The surface this nanobody covers lies on a pyridoxamine 5'-phosphate oxidase-like domain-containing protein from Bacteroides reticulotermitis. A helix and neighbouring strands present methionine, phenylalanine and isoleucine side chains, with charged and polar groups around them. All structures and binding outcomes described here come from computation, not measurement.

Target sequence: MDSKKIFEKVMKESTQIALASLSTSDEVMKPNVRLMCFYYDFTTKKIYFCTFQNSPKMAEFEKNERVAFTTCPIEEHLAVRVEDAIIQRSSKSAMEVLEEISKKISMFDDIKSGDISNIIPYEISFDKIHLHAEHNYVVDLENS

Starting nanobody: EVQLVESGGGLVQAGGSLRLSCVASGISLSDSFMAWYRQPPGNERDWVATIGDGYISYADSVKGRFTVSRDNAKNTLYLQMNSLEPEDTATYYCWDYDVAIWGQGTLVTVSS

Modelled complex:
């Protein structure tokens, strides 16, 4: 089974990631995790999502760029896990990102209809992924 | 467990008002876009309103009559519905955009 084809299938079909970040409370650094709807751009090889200005998760991303994630499984078992990724504000517009997510989750069309000036797009960069399938794979995306 | 539980539905005369509540557990509403949808009997779910911090949008059919709001301390999303019409009869659902889940719904019946 071609691991790159399985990776592409997961990133195309999965709609959510469980995104782990670091939060700081009283100088104690703690992991935090939540589901996010996303899309993957096969040209840029990045994950994109939006949040709103002043959301608690935004403060975490702005303070520490190191994140990790797993996609929610498709077909009961197929998933992509990334242990070491970098999150930053995206150069794409919020409208661009919402448009692409809405192709997977139509409810996002409704967000686009309002004033999106406080919606902030983010991107996640990564090179190495762990593919969970019938067999587990490690894939280096730079040499694909 | 992550849950959204709607309440406040009931029977109301045309021109009346109701306030719906959606209580979230297992997630923080302050961290999410949230929405109200409604499903009229025998029809598809229709979008009603969406809220995030600094963001509110309404479907044309409810603008000026419905107001979405939230109380982060109570982790509760609200829909204030005024000037109700028989066409507003539906089961009303809340939706969380991050977790991608629905509540179980609360029925609103508007009699003429």
């Amino acid at each position: 089974m071609d691991s790159k084809k399985i990776f592409e299938k997961v990133m195309k079909e999965s709609t959510q990631i469980a995104l782990a970040s670091l939060s700081t409370s009283d100088e104690v650094m703690k992991p935090n995790v939540r589901l996010m709807c996303f899309y993957y751009d096969f040209t840029t090889k990045k994950i994109y999502f939006c949040t709103f200005q002043n959301s608690p998760k935004m403060a975490e991303f702005e303070k520490n760029e190191r994140v990790a994630f797993t996609t929610c499984p498709i077909e009961e078992h197929l998933a992509v896990r990334v242990e070491d990724a970098i999150i930053q504000r995206s150069s794409k517009s919020a409208m661009e990102v919402l448009e692409e997510i809405s192709k997977k989750i139509s409810m996002f069309d409704d967000i686009k209809s309002g004033d999106i000036s406080n919606i902030i797009p983010y991107e996640i960069s990564f090179d190495k992924i762990h593919l969970h399938a019938e067999h587990n794979y490690v894939v280096d995306l730079e040499n694909s | 467990e992550v849950q959204l539980v709607e309440s406040g539905g009931g029977l109301v005369q045309a021109g009346g008002s109701l306030r719906l509540s959606c209580v979230a557990s297992g997630i923080s509403l302050s961290d999410s876009f949230m929405a109200w949808y409604r499903q009229p009997p025998g029809n598809e779910r229709d979008w009603v309103a969406t809220i995030g911090d600094g963001y509110i949008s309404y479907a044309d059919s409810v603008k000026g009559r419905f107001t979405v709001s939230r109380d982060n301390a109570k982790n509760t999303l609200y829909l204030q519905m005024n000037s109700l019409e028989p066409e507003d009869t539906a089961t009303y659902y809340c939706w969380d955009y991050d977790v991608a889940i629905w509540g179980q719904g609360t029925l609103v019946t508007v009699s003429s």

Residues are numbered sequentially along each chain, not by an antibody scheme. In the starting model, binder Phe33 in CDR1 rests on target Phe52, Ile111 and Ile119, while binder Asp31 forms a salt bridge with target Lys57. From CDR2, Tyr55 hydrogen bonds to the target backbone. In CDR3, Trp95 covers target Ile105 and Met107, and binder Tyr97 lies against target Met107, Phe108 and Ile111. The framework also takes part: its Tyr37, Trp47 and Trp102 gather around target Met107 and Asp110.

## Variant 1: Ser32Phe and Trp95Ile

The binder edits Ser32Phe and Trp95Ile greatly reduce predicted binding relative to the start. The smaller isoleucine keeps target Met107 but loses Ile105, and the new phenylalanine finds no steady partner. The pose also shifts, drawing binder Tyr37 off target Met107 and binder Trp47 off target Asp110. Losing tryptophan's broad surface is a plausible cause, but the edits cannot be judged separately.

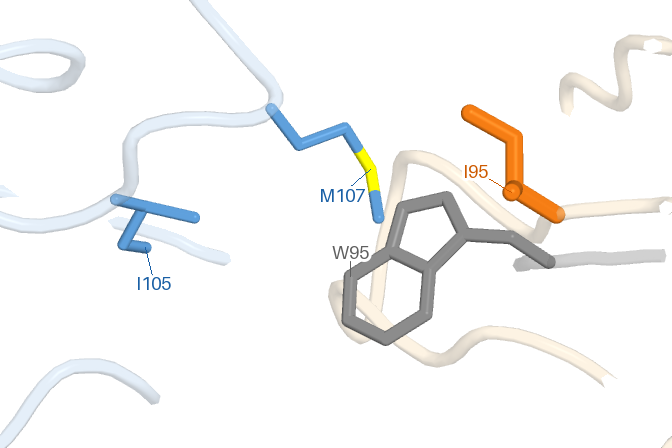
Binder edit Trp95Ile beside target Ile105 and Met107, with the old side chain gray, the new one orange and target residues blue. These views use one predicted model apiece and draw its polar contacts as dashes; a bond that most other predictions lack is treated as absent in the text.

## Variant 2: Phe33His and Ala100Ser

With Phe33His and Ala100Ser, the variant ranks far lower than the start. It cannot be placed reliably on the target, so its contacts are unknown. Binder Phe33 sits among nonpolar side chains, where a more polar histidine may fit poorly. Binder Ala100 only grazes target Gln16 and Cys37, although its edit could still contribute.

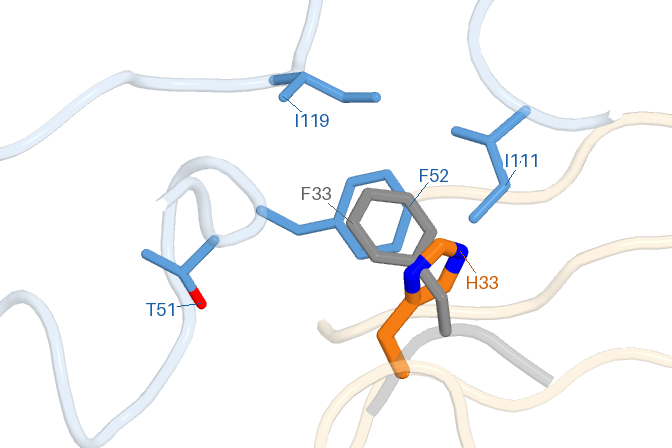
Phe33His with target Thr51, Phe52, Ile111 and Ile119.

## Variant 3: Gly54Met and Tyr97Arg

Pairing Gly54Met with Tyr97Arg is predicted to be very harmful, and no dependable pose emerges. Arginine brings a charge to a position whose ring lay on target Met107, Phe108 and Ile111. Methionine adds bulk to CDR2 where a flexible glycine just reached target Asn118. Either could upset the fit.

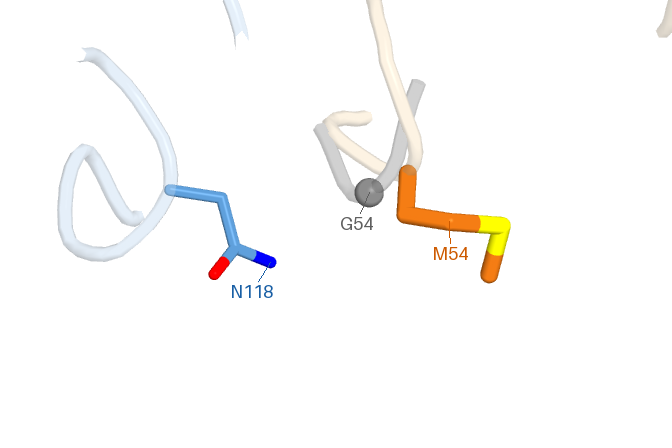
Gly54Met near target Asn118, with the variant laid onto the earlier design's pose.

## Variant 4: Ser30Arg and Tyr97Asn

Ser30Arg with Tyr97Asn comes out far behind in the prediction, with its placement uncertain. The original CDR1 serine makes only glancing contact with target Phe52 and Pro56. The short, polar asparagine probably cannot cover the nonpolar surface under the tyrosine, though the arginine may share responsibility.

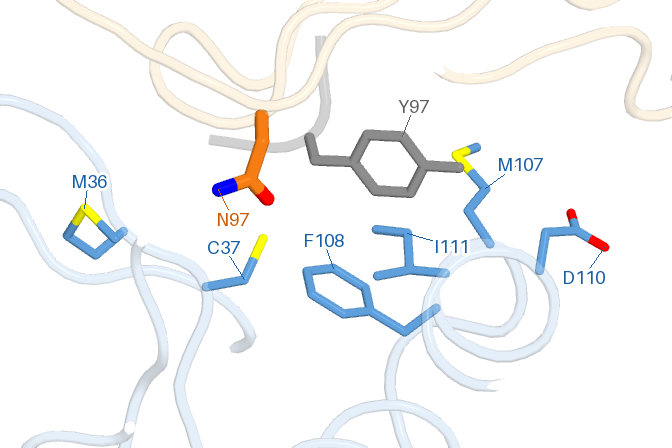
Tyr97Asn with target Met36, Cys37, Met107, Phe108, Asp110 and Ile111.

## Variant 5: Asp31Asn and Tyr97Thr

Predicted binding is sharply reduced by Asp31Asn and Tyr97Thr. With no trustworthy pose, we can reason only from the old contacts. Asparagine resembles aspartate in shape but lacks the charge for a salt bridge to target Lys57, and threonine has much less packing surface than tyrosine.

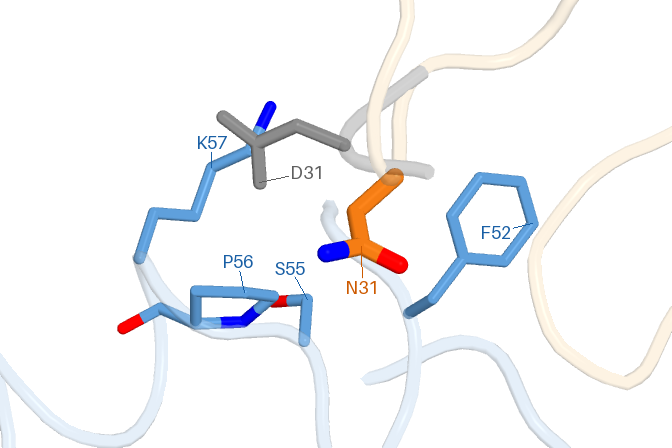
Asp31Asn with target Phe52, Ser55, Pro56 and Lys57.

## Variant 6: Asp31Thr, Asp53Trp and Tyr97Ile

The combination of Asp31Thr, Asp53Trp and Tyr97Ile ranks far lower, and its position on the target is unresolved. It removes the charge facing target Lys57 and enlarges a CDR2 residue beside target Phe52. Isoleucine keeps binder position 97 nonpolar but lacks a flat ring. How much each edit costs is unknown.

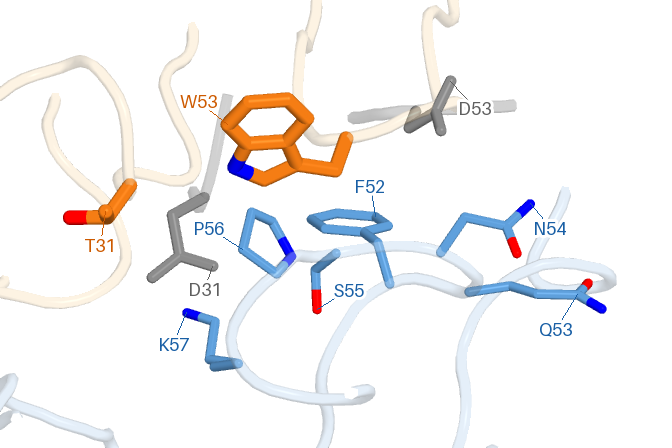
Asp31Thr and Asp53Trp along target Phe52 to Lys57.

## Variant 7: Asp31Trp

On its own, Asp31Trp reduces predicted binding, so the start remains the best design so far. Tryptophan lies against target Asn54, Ser55 and Pro56, and its backbone still hydrogen bonds to target Lys57. However, aspartate's salt bridge and its hydrogen bond to the lysine's backbone are gone. Added packing apparently does not repay these polar interactions.

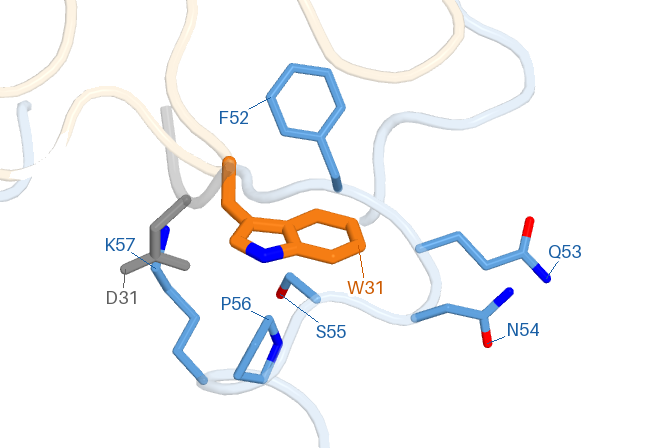
Asp31Trp along target Phe52 to Lys57.

## Variant 8: Ser57Asn and Val99Ala

Ser57Asn and Val99Ala together improve predicted binding, and both are carried forward. In CDR2, asparagine keeps serine's hydrogen bond to target Ser113 and also reaches Gly114. In CDR3, alanine preserves the bond to target Gln16, which uses the binder backbone and so needs no particular side chain.

Binder Phe33 gains contact with target Thr51, and binder Ala100 with target Gln16, while binder Tyr55 loses its hydrogen bond to target Gly114. Closer packing may explain the gain, which belongs to the pair.

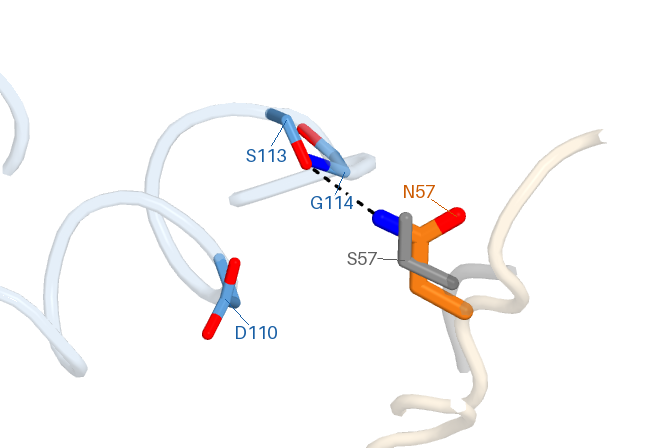
Ser57Asn with target Asp110, Ser113 and Gly114.

## Variant 9: Tyr55Ser

Tyr55Ser leaves predicted binding essentially unchanged from the best design so far and is not kept. Tyrosine hydrogen bonds to the backbone of target Asp110 and Ile111 and lies across Ile111, Gly114, Asp115 and Ile119. Serine merely brushes target Asp115 and Asn118, and binder Asn57 loses its bond to target Ser113. The contacts do not explain why this costs so little: a well-connected residue is not necessarily essential.

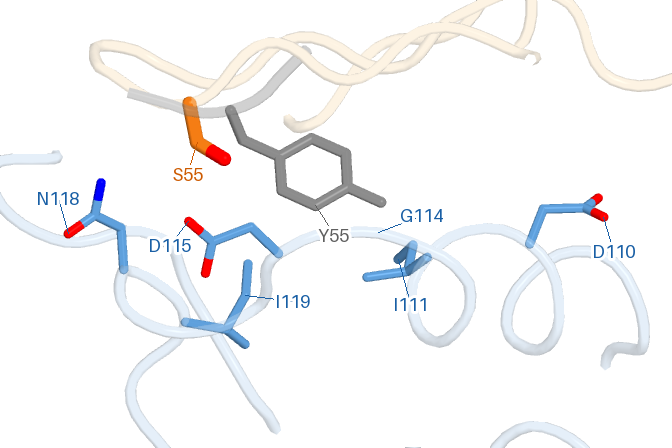
Tyr55Ser with target Asp110, Ile111, Gly114, Asp115, Asn118 and Ile119.

## Variant 10: Tyr97Phe

The single edit Tyr97Phe is predicted to be harmful. Only a hydroxyl is removed, and the ring still meets target Met107, Phe108 and Ile111. Nearby, however, binder Asp98 loses contact with target Met36, and binder Ala100 with target Gln16. The hydroxyl may therefore help to position CDR3.

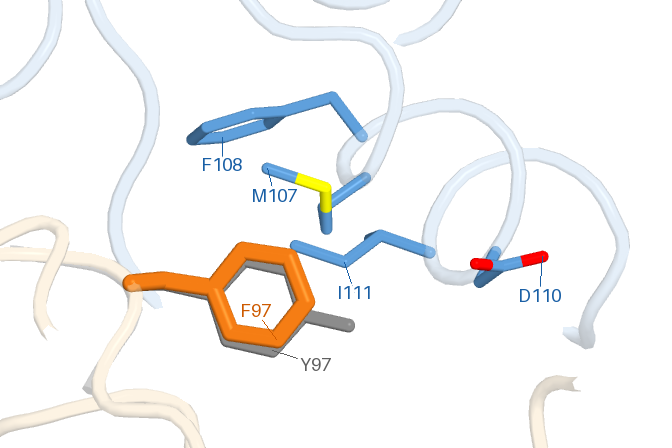
Tyr97Phe with target Met107, Phe108, Asp110 and Ile111.

## Variant 11: Asp53Gly

Asp53Gly comes out ahead in the prediction and is kept. Aspartate rested on target Phe52, which glycine hardly reaches, and the backbone hydrogen bond from binder Gly54 to target Asn118 disappears. These losses do not account for a gain. Possibly glycine relaxes CDR2, or avoids the cost of stripping water from a carboxylate beside an aromatic ring.

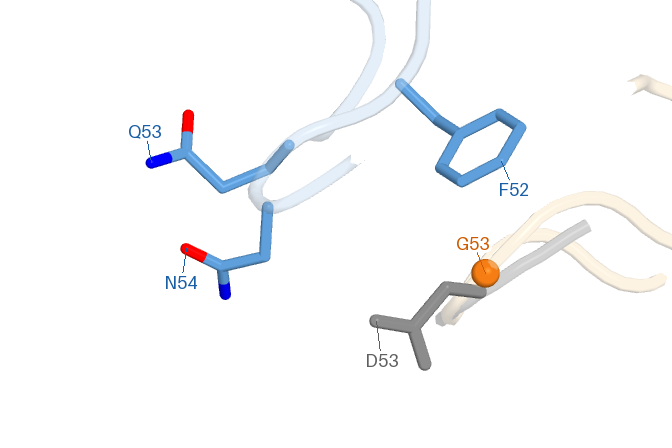
Asp53Gly with target Phe52, Gln53 and Asn54.

## Variant 12: Ser30Asp, Ser32Thr and Ala100Leu

With Ser30Asp, Ser32Thr and Ala100Leu, the variant ranks higher and becomes the best design so far. Where alanine only skimmed target Gln16, leucine fits against Gln16, Cys37 and Ile105. Binder Asp30 settles on target Pro56, while binder Thr32 stays at the fringe of target Phe52.

Binder Tyr97 now hydrogen bonds to target Asp110. Binder Asp98 loses its salt bridge with target Lys57 but bonds to the backbone of target Cys37. Leucine's longer nonpolar reach is an attractive explanation, although no variant isolates it.

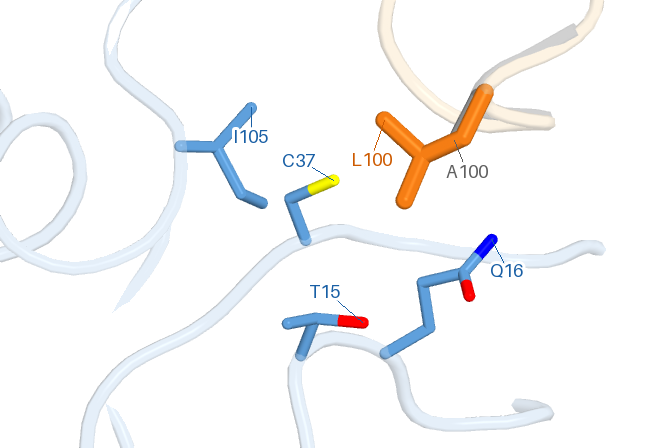
Ala100Leu with target Thr15, Gln16, Cys37 and Ile105.

## Variant 13: Phe33Tyr and Thr50Val

Adding Phe33Tyr and Thr50Val reduces predicted binding. The new tyrosine retains target Phe52, Ile111 and Ile119 but loses Thr51, and valine, like threonine, scarcely meets the target. The hydrogen bond from binder Tyr97 to target Asp110 is also lost. An extra hydroxyl may be unwelcome in this largely nonpolar site, though valine could matter too.

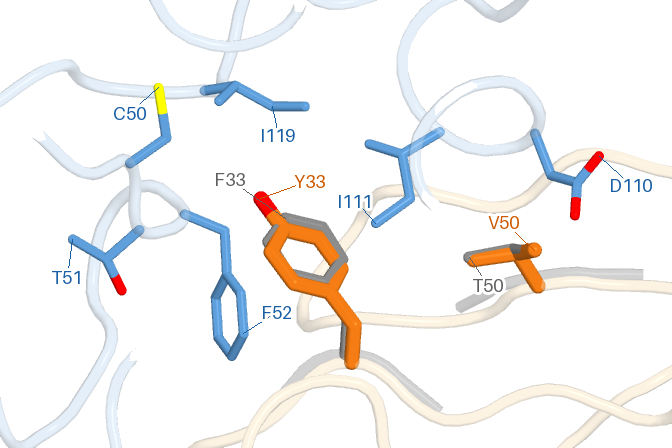
Phe33Tyr and Thr50Val with target Cys50 to Phe52, Asp110, Ile111 and Ile119.

## Variant 14: Tyr55His and Asn57Tyr

Tyr55His with Asn57Tyr comes out behind in the prediction. Histidine engages target Asn118 in place of the old ring's partners. The new tyrosine touches target Gly114 but lacks asparagine's hydrogen bonds to target Ser113 and the Asp110 backbone. Binder Tyr97 also loses its bond to target Asp110. The earlier tolerance of serine at binder position 55 casts suspicion on Asn57Tyr, without clearing the histidine.

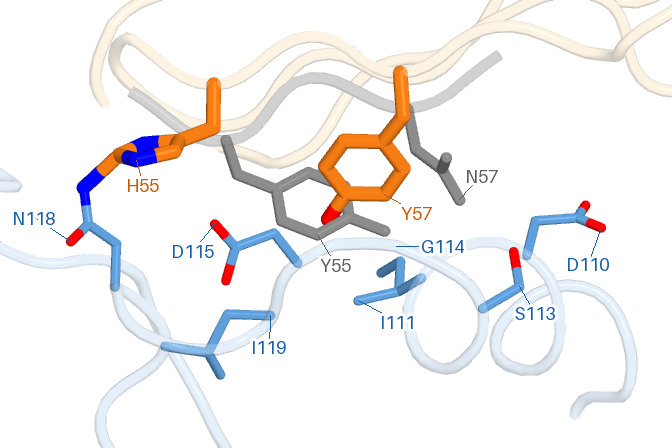
Tyr55His and Asn57Tyr with target residues including Asp110, Ser113, Gly114 and Asn118.

## Variant 15: Thr32Met and Gly53Phe

The variant carrying Thr32Met and Gly53Phe ranks lower. Phenylalanine spreads over target Phe52, Asn54, Ser55 and Pro56, while methionine remains peripheral. Meanwhile binder Asp30, Phe33 and Tyr97 lose their links to target Pro56, Thr51 and Asp110, respectively. The added bulk may create local packing at the expense of the wider fit.

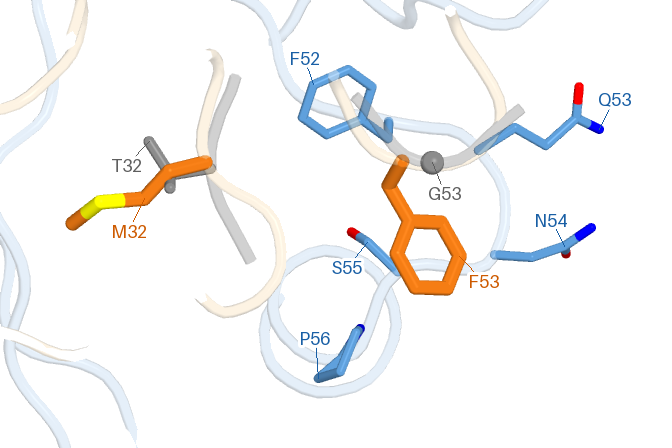
Gly53Phe and Thr32Met along target Phe52 to Pro56.

## Variant 16: Ser28Asp

Ser28Asp is predicted to be harmless but brings no clear gain, so serine stays. Neither side chain makes lasting contact with the target from this CDR1 position, which probably explains why the added charge matters little.

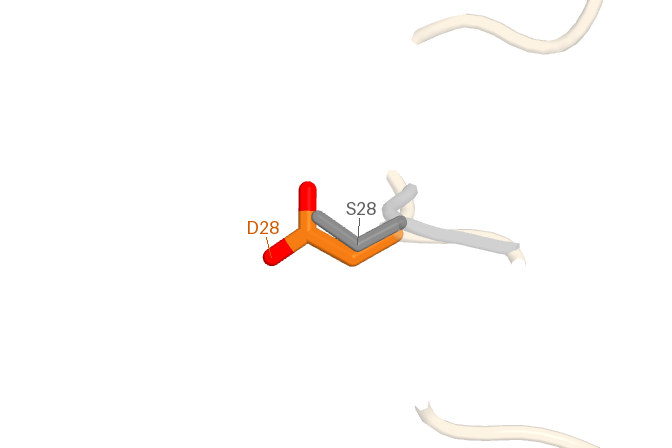
Ser28Asp, with no target residue close enough to be drawn.

## Variant 17: Phe33Leu, Gly52Leu and Asn57Ser

Together, Phe33Leu, Gly52Leu and Asn57Ser are predicted to be harmful. Binder Leu33 holds only target Ile111, while binder Leu52 takes over target Phe52 and Ile119. Serine replaces asparagine's hydrogen bonds with a bond to the backbone of target Asp115, and binder Tyr55 loses its bonds to the target backbone. Despite some new contacts around target Met107 and Asp110, paired leucines may be a poor substitute for the aromatic ring, though the serine clouds that reading.

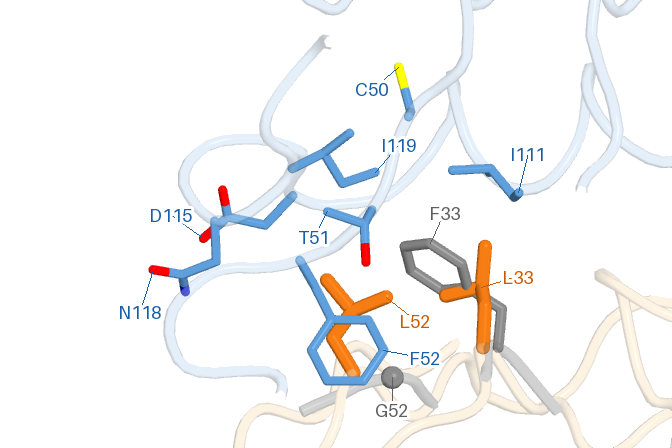
Phe33Leu and Gly52Leu with target residues including Thr51, Phe52, Ile111 and Ile119.

## Variant 18: Asp31Trp, Trp95Asn and Leu100Thr

Asp31Trp, Trp95Asn and Leu100Thr put the variant far behind in the prediction. The new tryptophan reaches target Arg34 but cannot form a salt bridge with target Lys57, although binder Asp98 regains one. Binder Asn95 barely reaches target Met107, and binder Thr100 touches that methionine instead of target Gln16, Cys37 and Ile105. Thinner nonpolar packing in CDR3 probably compounds the penalty seen for Asp31Trp alone.

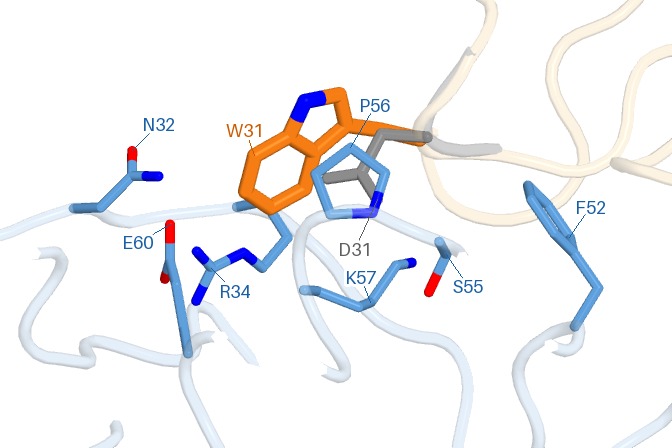
Asp31Trp with target residues including Arg34, Pro56 and Lys57.

## What the predictions favor

The best design overall is variant 12, which ranks far higher than the start. It carries Ser30Asp, Ser32Thr, Asp53Gly, Ser57Asn, Val99Ala and Ala100Leu, and its interface is predicted with confidence.

Final nanobody: EVQLVESGGGLVQAGGSLRLSCVASGISLDDTFMAWYRQPPGNERDWVATIGGGYINYADSVKGRFTVSRDNAKNTLYLQMNSLEPEDTATYYCWDYDALIWGQGTLVTVSS

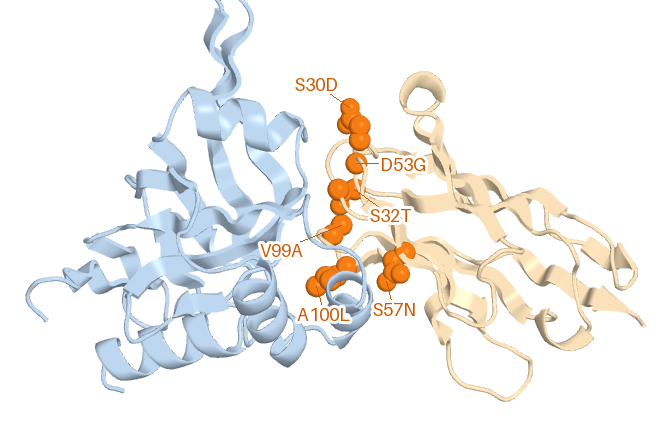
The whole final complex, with the target pale blue, the binder pale orange and side chains that differ from the start as orange spheres.

The predictions favor aromatic cover for the target's nonpolar surface: binder Phe33 on target Phe52, Ile111 and Ile119, and binder Trp95 and Tyr97 around target Met107, supported by the framework. At binder position 97, tyrosine ranks above phenylalanine in a direct comparison. The evidence for binder Phe33 and Trp95, and for a leucine at 100 reaching target Cys37 and Ile105, comes from combined edits.

Around this core, they favor matched polar groups, with binder Asp31 facing target Lys57 and, less certainly, binder Asn57 hydrogen bonding to target Ser113. Glycine is preferred at binder position 53, while position 28 tolerates aspartate and position 55 tolerates serine. The edits to avoid, on these predictions, are those that shrink the aromatic core or make it more polar, crowd binder position 53, or trade the charge at binder position 31 for bulk.